# Side-chain edits at a nanobody interface with a WYL domain-containing protein

The target was a WYL domain-containing protein from a Tissierellia bacterium: MKVVAKPIEVLAVFSTDGNIRPYRFRVESQNHMQMIRVDRVICVEEERVAGIHAIHFDCRSRINDQEVMYQLRYQTHDCRWILFKI

The starting binder was a 125-residue nanobody: EVQLVESGGGLVQPGGSLRLSCAASGFNFGYYVMAWFRQAPGKEREGVSGIFPLDGRIYYADSVKGRFTISSDNAKNTVYLQMNSLRPEDTAVYYCARVRRLEDIITLNLDRTYWGKGTLVTVSS

A model of the two together, with the target as the first chain:
Amino acid sequence: MKVVAKPIEVLAVFSTDGNIRPYRFRVESQNHMQMIRVDRVICVEEERVAGIHAIHFDCRSRINDQEVMYQLRYQTHDCRWILFKI
Amino acid sequence: EVQLVESGGGLVQPGGSLRLSCAASGFNFGYYVMAWFRQAPGKEREGVSGIFPLDGRIYYADSVKGRFTISSDNAKNTVYLQMNSLRPEDTAVYYCARVRRLEDIITLNLDRTYWGKGTLVTVSS
Repeated sequence: MKVVAKPIEVLAVFSTDGNIRPYRFRVESQNHMQMIRVDRVICVEEERVAGIHAIHFDCRSRINDQEVMYQLRYQTHDCRWILFKI
Repeated sequence: EVQLVESGGGLVQPGGSLRLSCAASGFNFGYYVMAWFRQAPGKEREGVSGIFPLDGRIYYADSVKGRFTISSDNAKNTVYLQMNSLRPEDTAVYYCARVRRLEDIITLNLDRTYWGKGTLVTVSS
């Protein structure tokens, strides 16, 4: 996987249990917004670095007939989503 | 601190039923795979069932499919194992575990796994 660390827009569900599940996101590539559906969340890890809580989602999607694995990160304190690595 | 507390074990006749519970604490319950493992005397520990509460994906070992049902109550941070049509070969100590991925229950890649103390299930006449 390659670190890209791009800011993204995410459609996510915040469940009544307090859990967050990303469903789809948009990322800018070559002046175009590309929409990607999160087909599966493989695993989740919570991380704290210097008191900052982030949630790492290891995900998989089929894009153009190819299986692509990537990681999304949600920074809980500022509500920002990042496509961290592809 | 991650804590997993099993309950519901006991002695039951063949063909009977038991419901195991595992109360979890110390982590965000919905983000981790919860699993049941079992170990009979003289045998290696084996994966029985698992659930990923985030999306509801479920695994069952072939030996228990159709007889056992795993479920979770995310509001109570609790996972259950309903065991029906019990057989003497189901006799074991049953362990609740927090596992990283569902696939790890099968491959036994358990280096980041947290374990409960276990609850004994005995199936005999």

The site lay on target strands, spanning G18–P22, R40–E46, I55, F57 and D58, and all three binder CDRs reached it. Numbering is sequential along each chain and follows no antibody scheme. All structures and binding outcomes here were computed, and none was measured. Each candidate was made from, and compared with, the best design so far, called the reference.

## 1. N28T+Y31L+R101Y+E103D

In CDR1, N28 hydrogen-bonded to target N19, while Y31 lay against target N19, V44, E46 and I55 and bonded to the I20 backbone. In CDR3, R101 touched target I42 and C43, and E103 had no consistent partner. The result was a large predicted loss. The candidate could not be placed reliably, and no edit could be singled out.

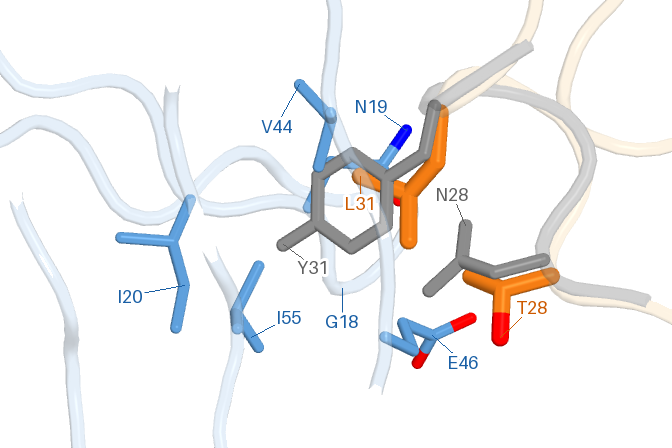
Y31L and N28T overlaid on the reference pose near target N19, I20, V44 and E46, with old side chains gray, new ones orange and target residues blue. Dashes in these pictures mark polar contacts in a single prediction; the discussion ignores those that don't recur across predictions.

## 2. N28I+G30R+F52V+R100N

Binder N28 bonded to target N19, which G30 only grazed. F52 in CDR2 rested on target V41, and R100 in CDR3 met C43 and formed salt bridges with E45 and D58. The combination was computed to be strongly unfavorable. No dependable pose emerged, perhaps because polar and nonpolar contacts were disturbed together.

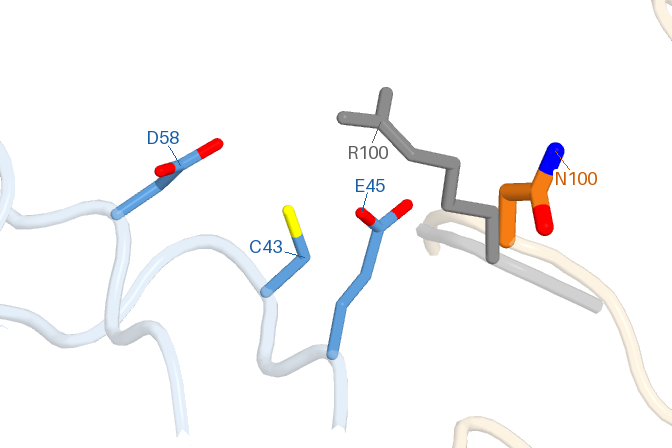
R100N overlaid on the reference pose beside target C43, E45 and D58.

## 3. L54Y

L54 in CDR2 leaned on target R21 and V41. Predicted binding was essentially unchanged. Tyrosine kept those partners, reached V44 and F57, and hydrogen-bonded to the I20 backbone and, through its own backbone, to R21. However, the binder's N28–N19 bond and F52–V41 contact disappeared, possibly offsetting the additions. The edit was not retained.

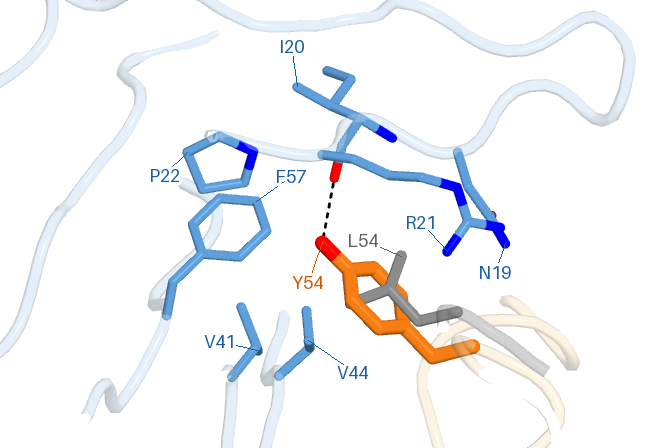
L54Y among target I20, R21, V41, V44 and F57.

## 4. N28T+R100K

These edits replaced the asparagine bonded to target N19 and the arginine spanning C43, E45 and D58. The pair was computed to be neutral and was set aside. T28 hydrogen-bonded to target E46 instead, while K100 kept only C43. Either the salt bridges contributed little or the threonine compensated.

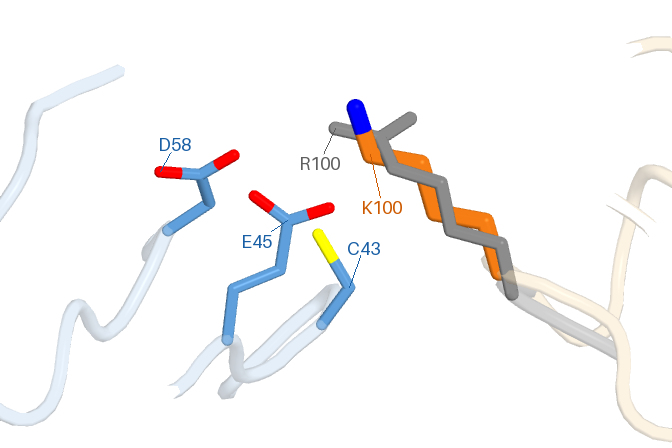
R100K beside target C43, E45 and D58.

## 5. N28Y+R100K

Lysine again replaced R100, the partner of target C43, E45 and D58, while tyrosine replaced N28, the partner of N19. This candidate was expected to be a weaker binder. K100 held C43 and the E45 salt bridge, but Y28 lay against E46 without a hydrogen bond. Only position 28 differed from candidate 4, suggesting that a small polar side chain suited it better.

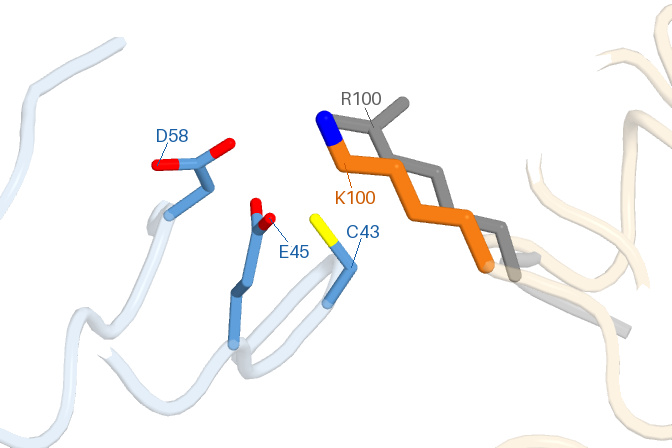
R100K with target C43, E45 and D58.

## 6. N28T+V33T+M34L+R100K

Alongside N28 (bonded to target N19) and R100 (at C43, E45 and D58), this candidate altered V33 and M34, CDR1 residues without stable target contacts. It gave a predicted gain and became the reference. T28 bonded to E46 and K100 touched C43, as in candidate 4, so the difference lay with V33T+M34L. Neither new residue engaged the target, and any effect through loop shape remained conjecture.

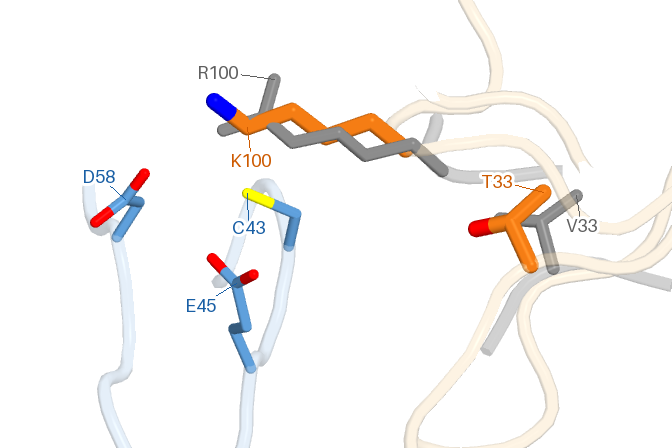
R100K and V33T, shown with target C43, E45 and D58.

## 7. G30L+Y32K+L54F+D55F

In CDR1, G30 brushed target N19, and Y32 lay against E45 while bonding to the E46 backbone. In CDR2, L54 contacted target R21 and V41, which D55 scarcely reached. A large predicted loss followed. The binder's placement was uncertain, and removing the Y32 ring was only one possible cause.

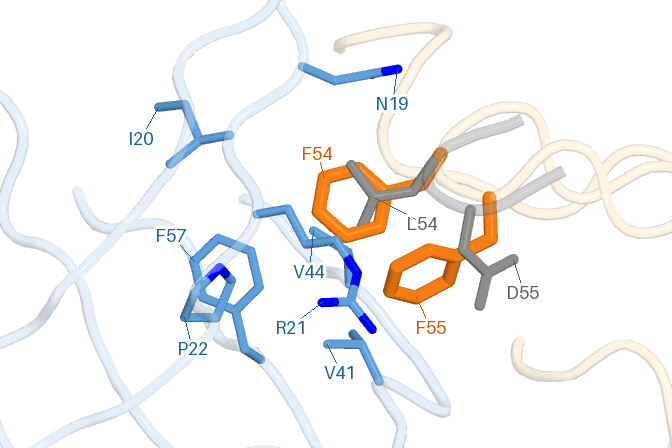
L54F and D55F near target R21, V41, V44 and F57.

## 8. Y31I

Binder Y31 bridged target N19, V44, E46 and I55 and bonded to the I20 backbone. Isoleucine was computed to be highly unfavorable. It retained only V44 and E46, and new contacts from binder G30, Y32 and K100 did not compensate. The site apparently needed tyrosine's reach and hydroxyl group, beyond simple hydrophobicity.

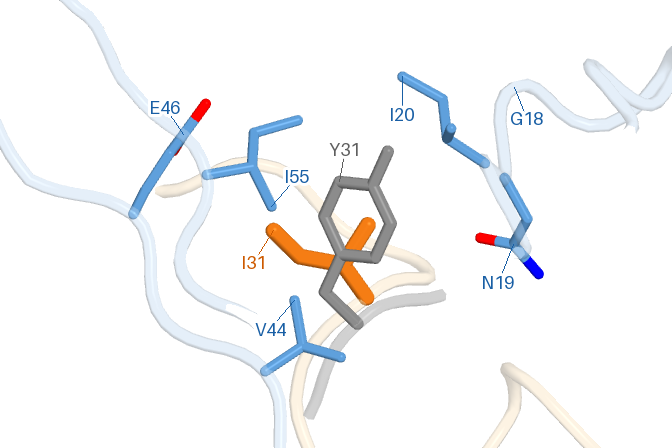
Y31I among target N19, I20, V44, E46 and I55.

## 9. Y32L

Binder Y32 covered target E45 and hydrogen-bonded to the E46 backbone. The candidate was expected to be a much weaker binder. L32 held no lasting contact, although binder R57 gained a bond to the target I42 backbone and K100 reached E45. Shorter and lacking a hydroxyl, leucine probably could not engage this polar stretch of strand.

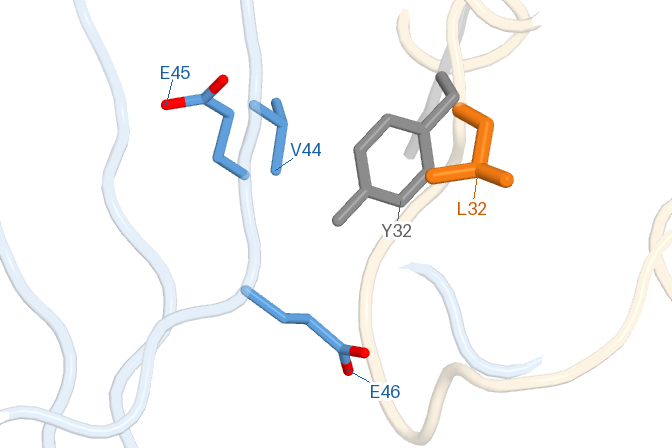
Y32L beside target V44, E45 and E46.

## 10. G30K

G30 in CDR1 made only glancing contact with target N19. Lysine brought a predicted loss. It rested against N19, so the contacts offered no explanation, but the loop may have depended on glycine's backbone freedom.

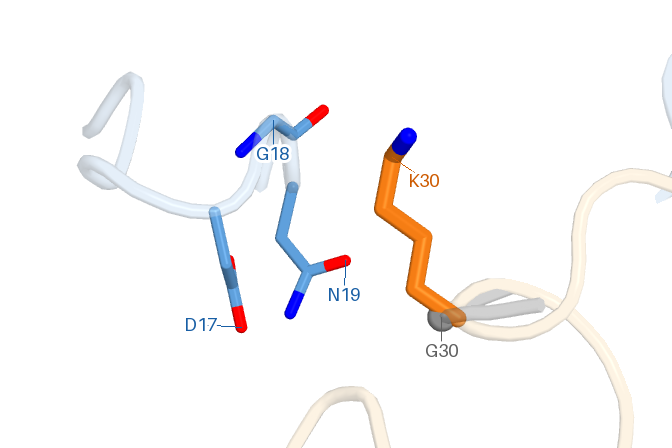
G30K near target D17, G18 and N19.

## 11. F52L+L54P

In CDR2, F52 now lay across target V41 and C43, and L54 against R21 and V41. The edits were computed to be very unfavorable. No trustworthy pose was obtained. A smaller side chain at 52 and proline's backbone restriction at 54 could each have disrupted the loop's fit.

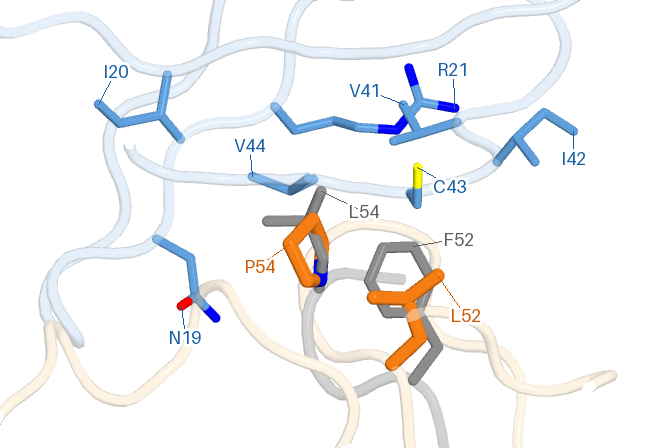
L54P and F52L near target R21, V41 and C43.

## 12. Y31L+K100H+L108G+L110T

Binder Y31 touched target N19, V44, E46 and I55 and bonded to I20. In CDR3, K100 touched target C43, while L108 and L110 had no regular partners. The outcome was a predicted loss. H100 kept C43, and binder Y32 and P53 gained hydrogen bonds, but L31 lost N19 and the I20 bond. This echoed Y31I, although the accompanying edits prevented firm attribution.

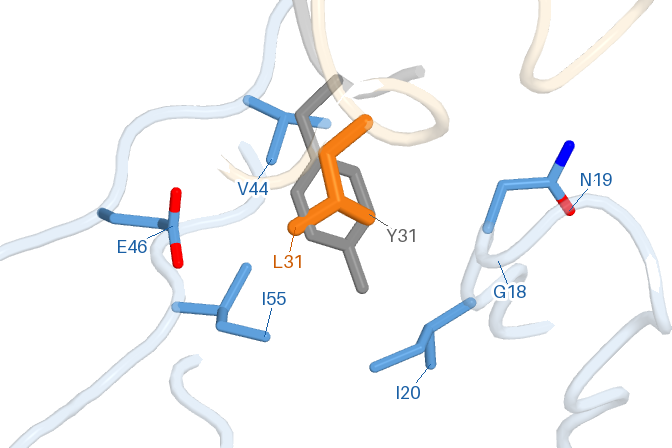
Y31L among target N19, I20, V44, E46 and I55.

## 13. P53N

P53 sat between F52 and L54 in CDR2, with no persistent target contact. Asparagine was computed to be favorable, and the candidate became the reference. N53 likewise had no partner, but neighboring F52 extended to target I42. Removing proline may have let the loop settle against the strand.

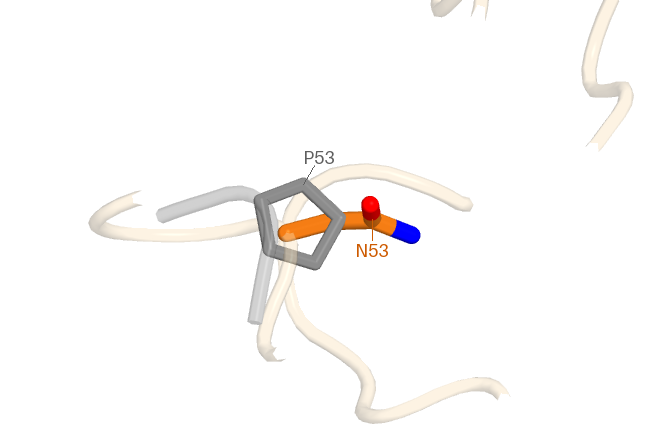
P53N, with no target residue close enough to be drawn.

## 14. L54F+I106R

Binder L54 contacted target R21 and V41, whereas I106 in CDR3 had no stable partner. The pair produced a predicted gain and was carried forward. F54 added V44 and F57 and bonded to R21 through its backbone, while R106 remained unengaged. Binder G30 also gained a backbone bond to target N19, and K100 reached E45. The ring plausibly covered more nonpolar surface, but neither edit was tested alone, and similar contacts had left L54Y neutral.

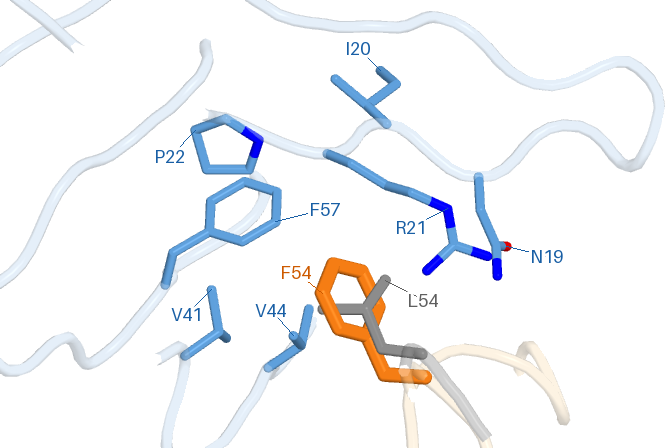
L54F among target R21, V41, V44 and F57.

## 15. F27N

F27 in CDR1 only skimmed target E46. With asparagine, the design was expected to be a weaker binder. N27 had no consistent partner, and target E46 lost its hydrogen bonds to binder T28 and its contact with Y31. The phenylalanine had probably braced the loop for its neighbors.

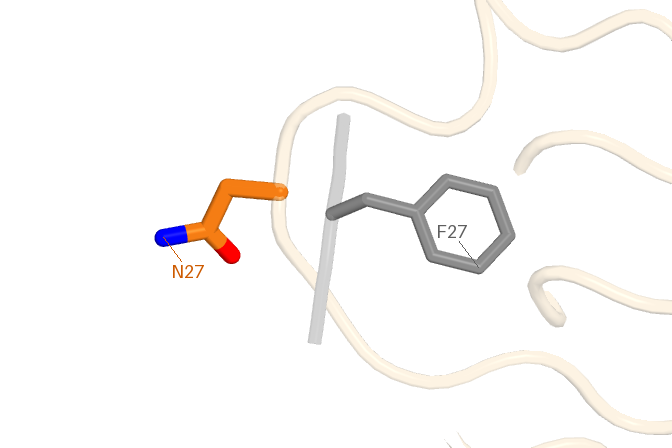
F27N with the old binder overlaid on the new pose and no target residue near enough to draw.

## 16. Y32L+F52H

Binder Y32 met target E45 and bonded to the E46 backbone, while F52 spanned V41, I42 and C43. The predicted loss was large. L32 again disengaged, and H52 exchanged nonpolar contact for bonds to the V41 and I42 backbones. Binder R57 lost its V41 bond, while R98 gained a salt bridge to E45. Y32L alone had been very costly, so the histidine's contribution was unresolved.

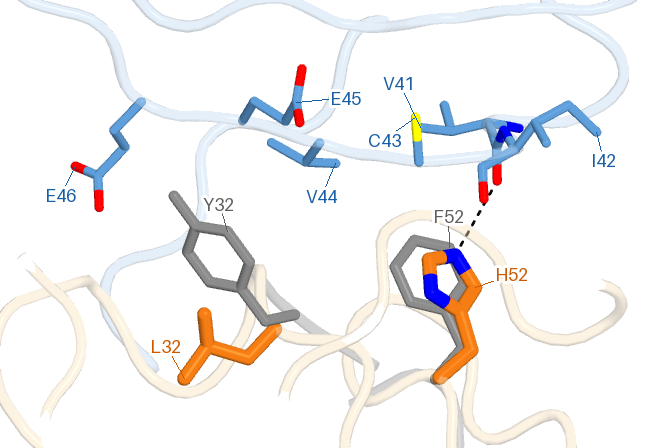
F52H and Y32L along target V41 to E46.

## The final design and the target's preferences

Candidate 14 was the best overall, with a confidently modelled interface and a large predicted gain over the start. It carried N28T+V33T+M34L+P53N+L54F+R100K+I106R: EVQLVESGGGLVQPGGSLRLSCAASGFTFGYYTLAWFRQAPGKEREGVSGIFNFDGRIYYADSVKGRFTISSDNAKNTVYLQMNSLRPEDTAVYYCARVKRLEDIRTLNLDRTYWGKGTLVTVSS

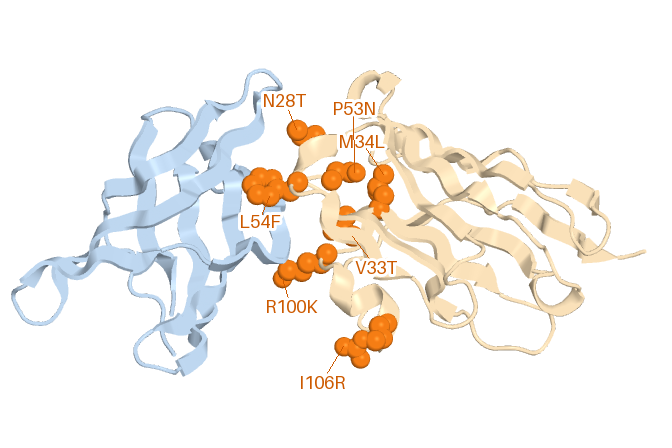
The final complex, with the target pale blue, the binder pale orange and side chains differing from the start as orange spheres.

The predictions favored tyrosines at binder positions 31 and 32, combining broad contact with hydrogen bonds to the target's I20 and E46 backbones. They also favored a small polar residue at 28, glycine at 30, phenylalanine at 27 and asparagine over proline at 53. Less conclusively, they supported phenylalanines at 52 and 54 over the nonpolar patch around target V41.

Basic CDR3 residues complemented the target's acidic side, with K100 against C43 and E45, R101 paired with D58 and R112 with E45, although their individual value was not established. Binder R57 bonded to the V41 backbone despite the nearby like charge of target R40.

The predictions argued against aliphatic replacements for either CDR1 tyrosine, bulk at 28 or 30, and loss of the ring at 27. Because changes without direct target contact could help or harm, they also favored attention to the residues supporting each loop.